A surface of aromatic rings and aliphatic side chains offers a binder much to bury but few polar groups to steer by, so recognition depends heavily on shape. The site considered here, on a nitroreductase from Actinomycetes, was such a surface: largely helical and hydrophobic, with arginines at one edge. Structures and binding effects were all model predictions, and experiments might disagree.

The target sequence was: MPVISAQTFRKGAGMSTKDHPNNAPGIPMVYPTWFENFQVKYVNPALKPIARFLPGTGTIEHRGRTSGKPYKTIVTAYRNGNVLAVALGHGKTDWVKNVLAAGQADLHFARKVVHITNPRILPAGSDGTGLPWLVRLQLRRMAVLVSDIA

The starting design, a 67-residue minibinder, was: SDEELSEFLKTPSMRKFMKKKMKELMEALKEYHELDKKGASEEEKQKVLKRIALYLLIINFYMANAN

Co-folded model of the target and the binder:
């Protein structure tokens, strides 16, 4: 399950998810905005220092498409062999767009630096054949970013 | 079915249960940081980390399916 970065959280408290700018075709914003606010304000500051020790939690490094400015985003990732999946409950956020544009990224996951390539979107409603059970369950409601592990 | 699951998760009982789980997550995060500050054993800290991971999974599943 992804956790929203500070970069992607601005306004939207009380905004309908279908009107939210992160709600994109095949990549719906599923989590309510108040939950994003709770995560950013309370959960992420306490979670950030320990994320590297949590199973399934990682930190993806990415850069702004225009600014080149580096960012780090806490994500929930699922590994199956040489494939890595991240469920996109907050829609097509800036970190998703940045990773798609770069075609690669580094992910701090399971106390290692994992390099991912060939990022691609499985749209919400895909069956997810070959992916872990929890990812396939989430695909019923949300899109998944799938990458190859280099 | 997805519709049956969503309706179940929206019930007042499930909403109350999930509010409690969010509170328990925050308490577990606090507990971990207190243990780490005191230099507690890796075994003690790992038990709390596993609870935090489980709470995150439960809460995120709920938020994905209750809307």
């Amino acid at each position: 399950m992804p956790v929203i970065s500070a970069q992607t959280f601005r306004k939207g408290a009380g905004m309908s998810t279908k009107d939210h700018p992160n709600n994109a075709p095949g990549i719906p914003m599923v989590y309510p905005t108040w939950f994003e606010n709770f995560q950013v304000k309370y959960v992420n500051p306490a979670l950030k220092p320990i994320a590297r020790f949590l199973p399934g939690t990682g930190t993806i490094e990415h850069r702004g498409r225009t600014s080149g400015k580096p960012y780090k985003t806490i994500v929930t990732a699922y590994r199956n062999g040489n494939v890595l999946a991240v469920a996109l409950g907050h829609g097509k956020t800036d970190w998703v767009k940045n990773v798609l544009a770069a075609g690669q990224a580094d992910l701090h996951f399971a106390r290692k630096v994992v390099h991912i390539t060939n990022p691609r979107i499985l749209p919400a409603g895909s069956d997810g054949t070959g992916l872990p059970w929890l990812v396939r369950l989430q695909l019923r409601r949300m899109a998944v970013l799938v990458s190859d592990i280099a | 079915s997805d519709e049956e699951l969503s309706e179940f998760l929206k019930t007042p009982s499930m909403r109350k249960f999930m509010k409690k789980k969010m509170k328990e997550l925050m308490e577990a995060l606090k507990e971990y940081h207190e243990l780490d500050k005191k230099g507690a054993s890796e075994e003690e800290k790992q038990k709390v980390l596993k609870r935090i991971a489980l709470y995150l999974l439960i809460i995120n599943f709920y938020m994905a399916n209750a809307n």

The binder's second helix lay along the target from W34 to I50. Its third helix ran from target F53 and L54 past F35 to R141, while binder D2 formed a salt bridge with target R140. Each step introduced mutations into the template, the best binder so far, and was judged against it.

In the first step, M26L, E44K and M63A were predicted to tighten binding relative to the starting template, and were carried forward. In the third helix, A63 kept the methionine's contacts with target Y31 and F35 but gave up W34, which binder Y62 now reached, and binder A64 met target Y31. The smaller residue may have let the helix settle closer, although its effect was not isolated. L26 held target F38 and Y42, and position 44 had no lasting contact.

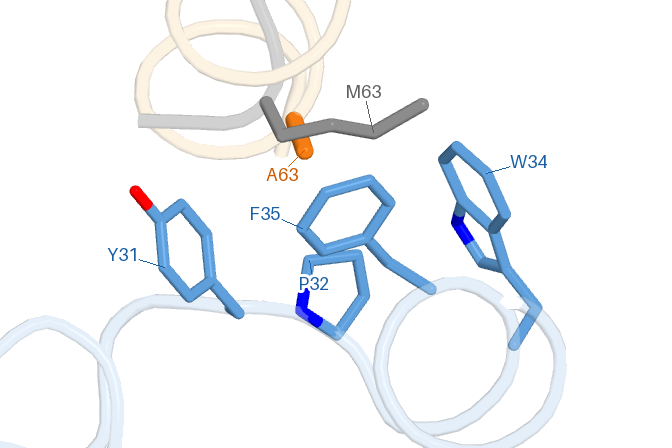
M63A beside target Y31, P32, W34 and F35, with the old side chain gray, the new one orange and target residues blue. These views use one predicted model apiece and draw its polar contacts as dashes; the text goes by what most predictions agree on, which may be fewer bonds.

On the next prediction, D2Q, A63V and N65D would make binding about the same, so the template stood. Q2 lost the salt bridge to target R140, while D65 turned a hydrogen bond with target R141 into a salt bridge, and these changes may have cancelled. V63 added target P32, though binder Y62 left W34.

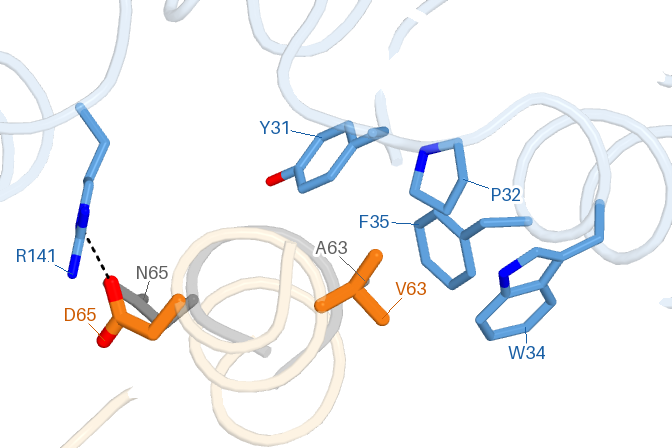
A63V and N65D with target Y31, P32, F35 and R141.

In silico, L29T with H33Y lowered affinity sharply. Binder L29, in the second helix, had covered target V43, A46 and L47; the shorter, polar threonine reached only A46. Y33 kept the histidine's hydrogen bond to the A46 backbone and added contact with target I50, which apparently could not make up for the lost hydrophobic burial.

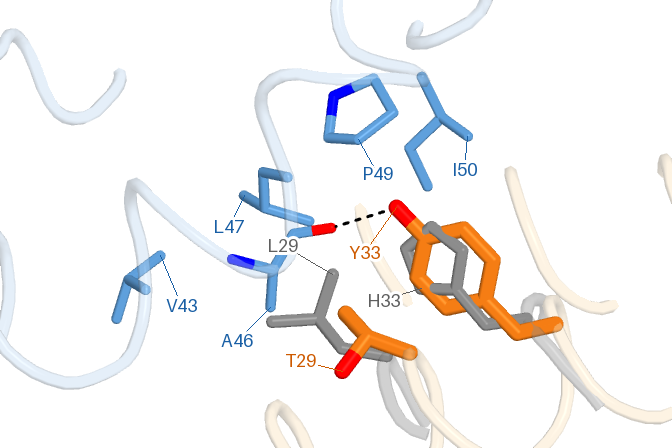
L29T and H33Y with target V43, A46, L47, P49 and I50.

The predicted effect of Y62V and A64L was a decrease in binding. Valine at 62 no longer reached target W34, whereas L64 extended from target Y31 to V30 and M142. Either the lost aromatic contact or the added bulk could have been responsible.

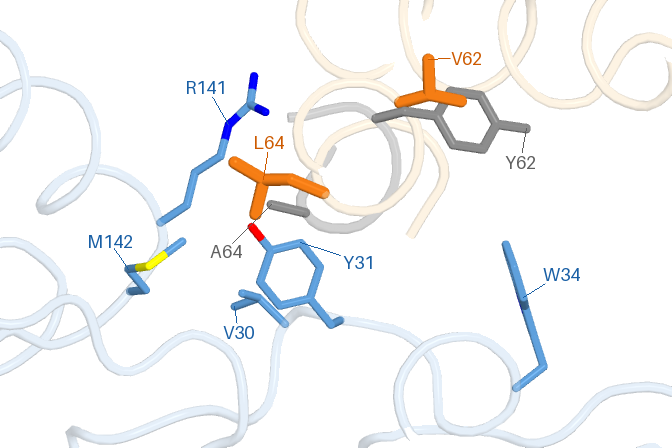
Y62V and A64L with target V30, Y31, W34 and M142.

Compared with the template, E7K and A66I produced tighter modelled binding and were retained. Position 7, in the first helix, had no stable target contact before or after, and I66, in the terminal loop, only grazed target P32. The contacts did not explain the gain.

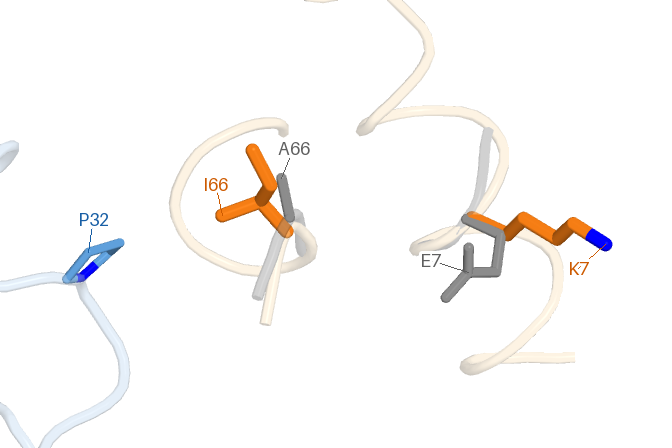
E7K and A66I, with target P32.

L29I and A64M would, on this prediction, make binding weaker. Isoleucine, which branches closer to the backbone than leucine, kept target A46 and L47 but lost V43, and binder L56 came away from L47. M64 spread to target Q138, R141 and M142, so a broader footprint at 64 again accompanied a poorer result.

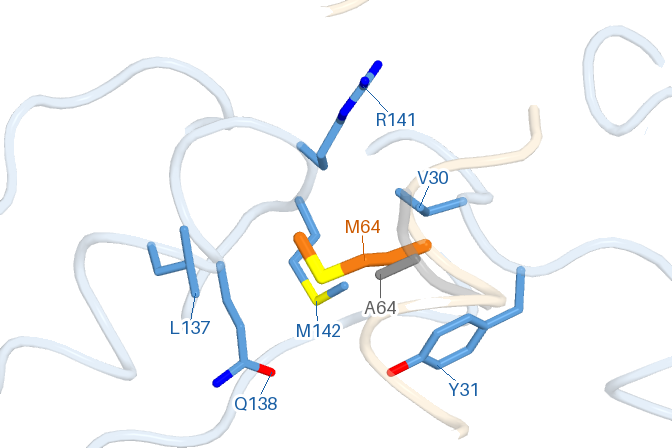
A64M with target Y31, Q138, R141 and M142.

In silico, L56Y and Y62W raised affinity, and this variant became the template. In the third helix, Y56 spanned target V43 and L47, where leucine had touched only L47, and W62 laid a larger ring against target W34. Binder N60 and N67 gained hydrogen bonds to target Q39 and T17, respectively, and binder I66 reached W34. The larger aromatics plausibly filled the interface better, though neither was tried alone.

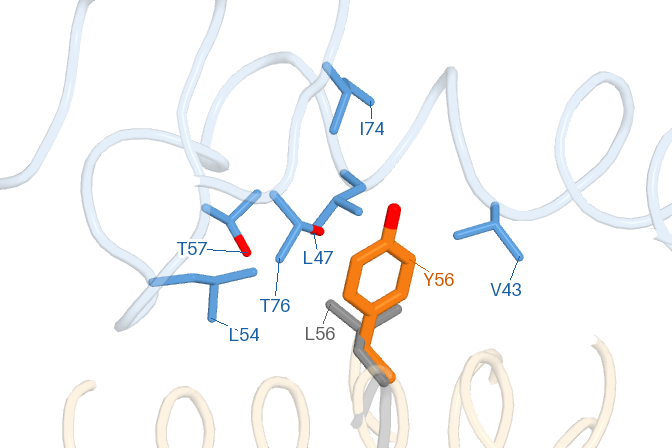
L56Y with target V43, L47, L54 and T76.

For H33F and I66Y, the computed change was a large decrease in binding. F33 lay against target A46, P49 and I50 but, having no polar atoms in its side chain, lost the hydrogen bond to the A46 backbone. Y66 kept target P32 and left W34, while binder N67 lost its bond to target T17. Since tyrosine at 33 had kept its hydrogen bond and also featured in a poor variant, ring size may have mattered too.

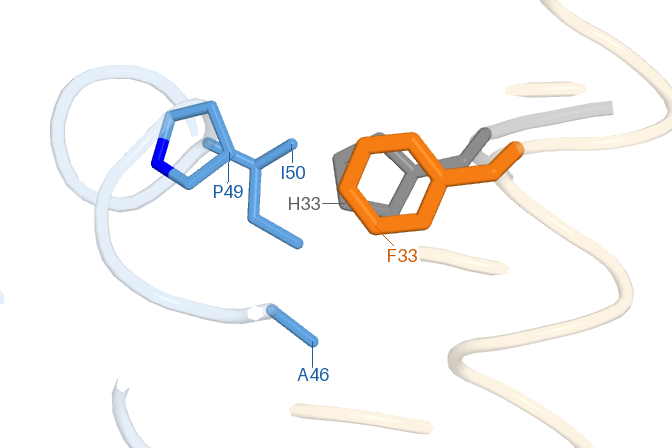
H33F with target A46, P49 and I50.

Relative to the template, L29V and L49W gave much looser predicted binding. V29, like isoleucine before it, failed to reach target V43. W49, in the third helix, covered target F53, L54 and P55, but binder I52 and A53 lost their contacts with L54 and P55, suggesting that the indole displaced its neighbours.

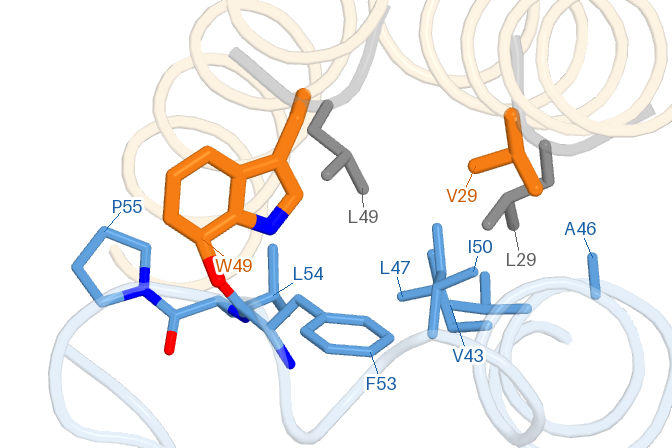
L29V and L49W with target V43, A46, L47, F53, L54 and P55.

According to the model, Y56W and N60L would leave binding roughly unchanged, and they were not adopted. W56 held target V43 and L47 and extended to F35 and Q39. L60 touched target Y31 and F35 but could not hydrogen-bond to Q39, so added burial may have offset a lost polar contact.

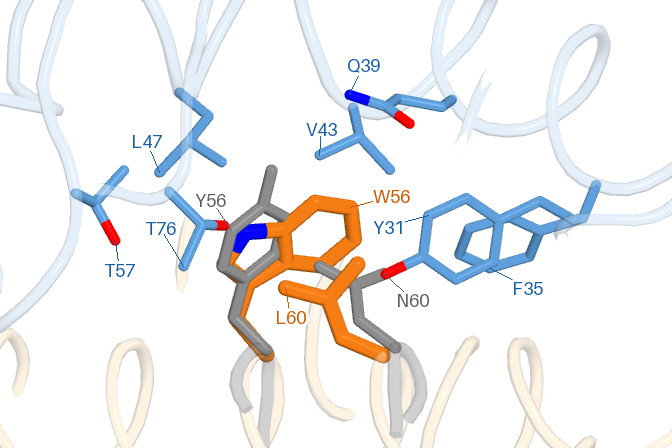
Y56W and N60L with target Y31, F35, Q39, V43 and L47.

In silico, N65Y and I66D did not appreciably alter affinity, and the template was kept. Y65 rested on target R141 without the asparagine's hydrogen bond, D66 only brushed target P32 and W34, and binder D2 lost its salt bridge to R140. These peripheral interactions therefore seemed dispensable.

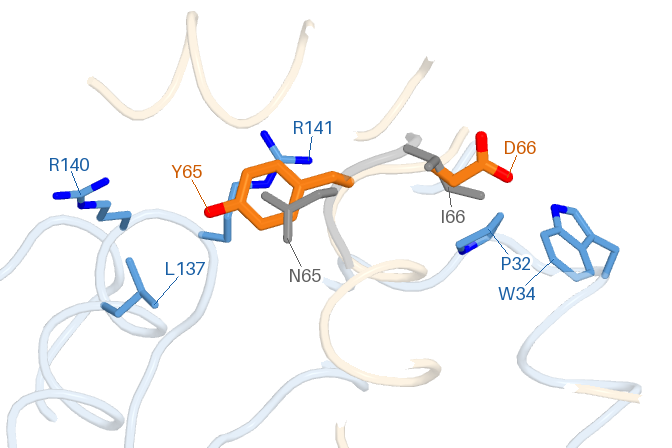
N65Y and I66D with target P32, W34, R140 and R141.

The calculated outcome of A64F and N67S was reduced binding. F64 contacted target V30, Y31, R141 and M142, but binder Y56 lost target V43 and binder F61 lost L137, as though the ring had shifted the helix. The terminal S67 kept a hydrogen bond to the target V30 backbone and exchanged the bond to T17 for one to R141.

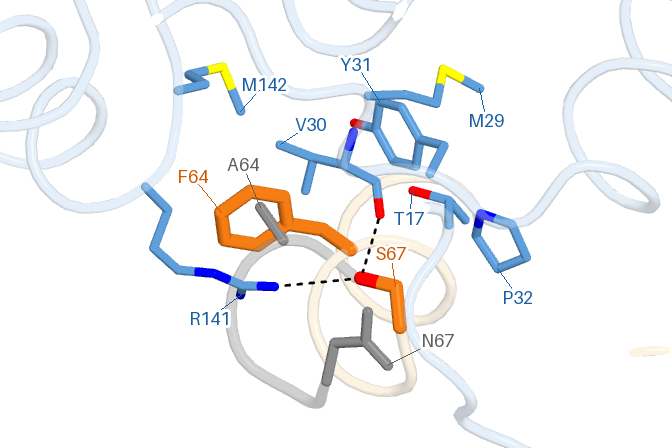
A64F and N67S with target T17, V30, Y31, R141 and M142.

Set against the template, I59Y and A63Y produced far looser predicted binding, and the model could not place the binder reliably. Both original residues had rested on target F35, and A63 also on Y31. Tyrosines a helical turn apart probably found no room there, though without a dependable structure this remained conjecture.

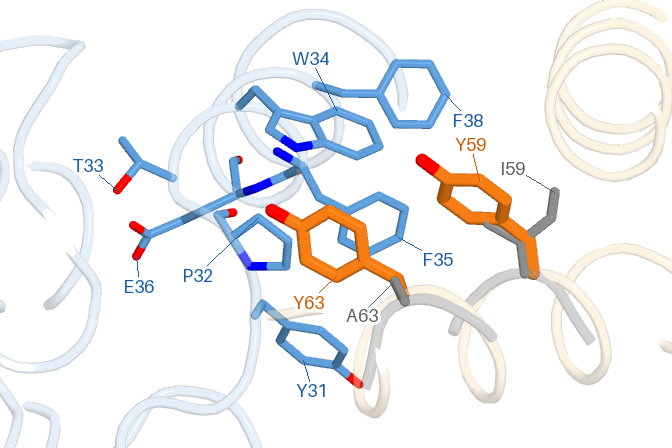
I59Y and A63Y, laid onto the template's pose, with target Y31, W34, F35 and F38.

On this prediction, I52Y and Y56F would make binding much weaker. Y52 still met target L54, but F56 left target V43 and L47 and merely skimmed Q39 and T76. Binder L25, L29 and A53 also lost contacts. Either the missing hydroxyl at 56 or the bulk at 52 may have disturbed the fit; an aromatic ring at 56 was evidently no guarantee.

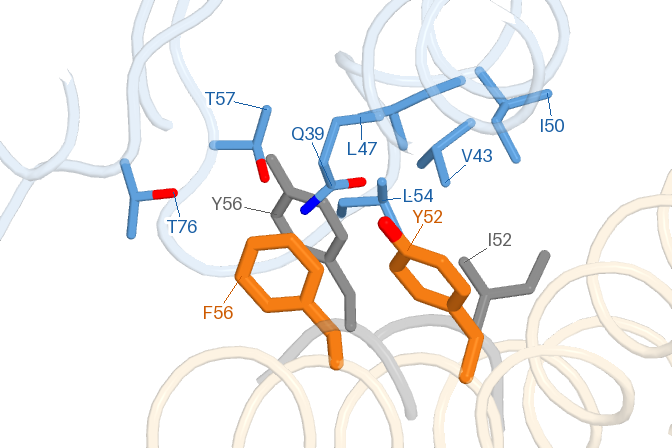
I52Y and Y56F with target Q39, V43, L47, L54 and T76.

In silico, L26I and L29Q lowered affinity substantially. Both second-helix positions lost target V43, although I26 held F38 and Y42. Q29 hydrogen-bonded to the target Y42 backbone but abandoned L47, probably a poor exchange on so nonpolar a patch.

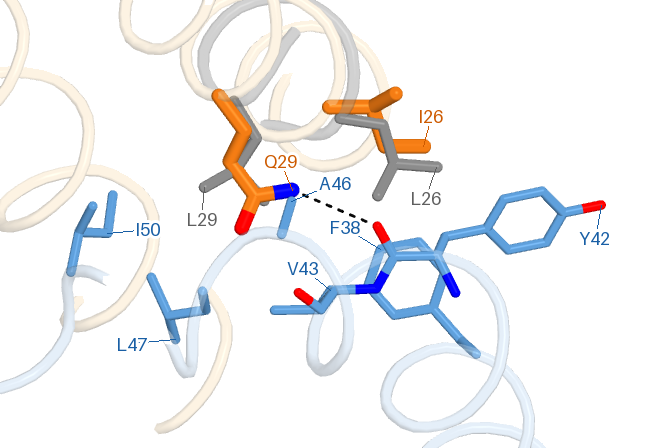
L26I and L29Q with target F38, Y42, V43, A46 and L47.

For N60Y and A64K, the prediction was a steep fall in binding, with no trustworthy placement of the binder. N60 had touched target F35 and hydrogen-bonded to Q39, and A64 had sat against target Y31. Crowding was a plausible cause, perhaps compounded by a positive charge near target R141.

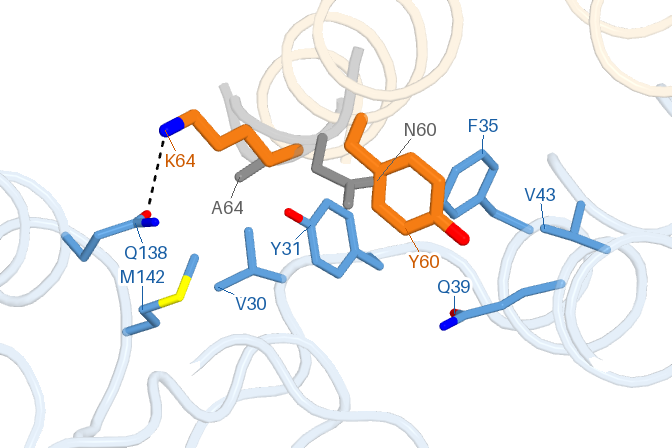
N60Y and A64K with target Y31, F35, Q39 and M142.

The best design overall was thus the template from the seventh step, carrying E7K, M26L, E44K, L56Y, Y62W, M63A and A66I. It was predicted to bind far better than the starting design, with a confidently modelled interface.

Its sequence was: SDEELSKFLKTPSMRKFMKKKMKELLEALKEYHELDKKGASEEKKQKVLKRIALYYLIINFWAANIN

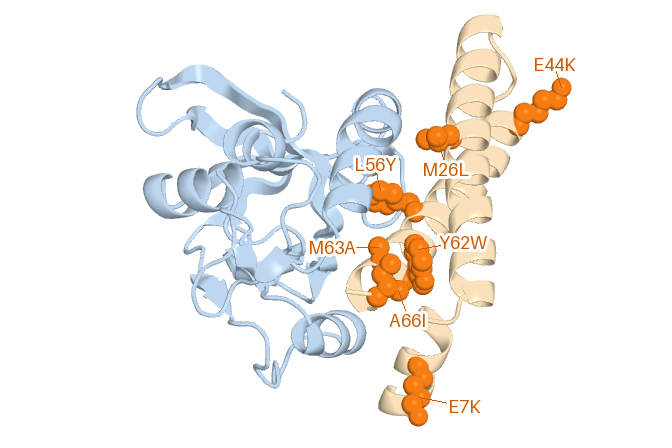
The final complex, with the target pale blue, the binder pale orange and side chains that differ from the start as orange spheres.

Because mutations came in groups, the preferences of individual positions were inferences. The predictions favored a hydrophobic core over target F38, Y42, V43, A46 and L47, supplied by binder M22, L25, L26 and L29 and by tyrosine, or possibly tryptophan, at 56. Every replacement of L29, whether polar or beta-branched, lost V43 and belonged to a poorer variant. Around target Y31, W34 and F35, they favored a large aromatic at binder position 62, isoleucine at 59, a small residue at 63 and alanine at 64. Histidine at 33 suited the target A46 backbone, and aliphatic residues at 49 and 52 suited target L54, while contacts with target R140 and R141 appeared negotiable. The changes to avoid were larger rings at 33, aromatics at 49, 52, 59 or 63, and any enlargement of A64, even where the new side chain touched more of the target.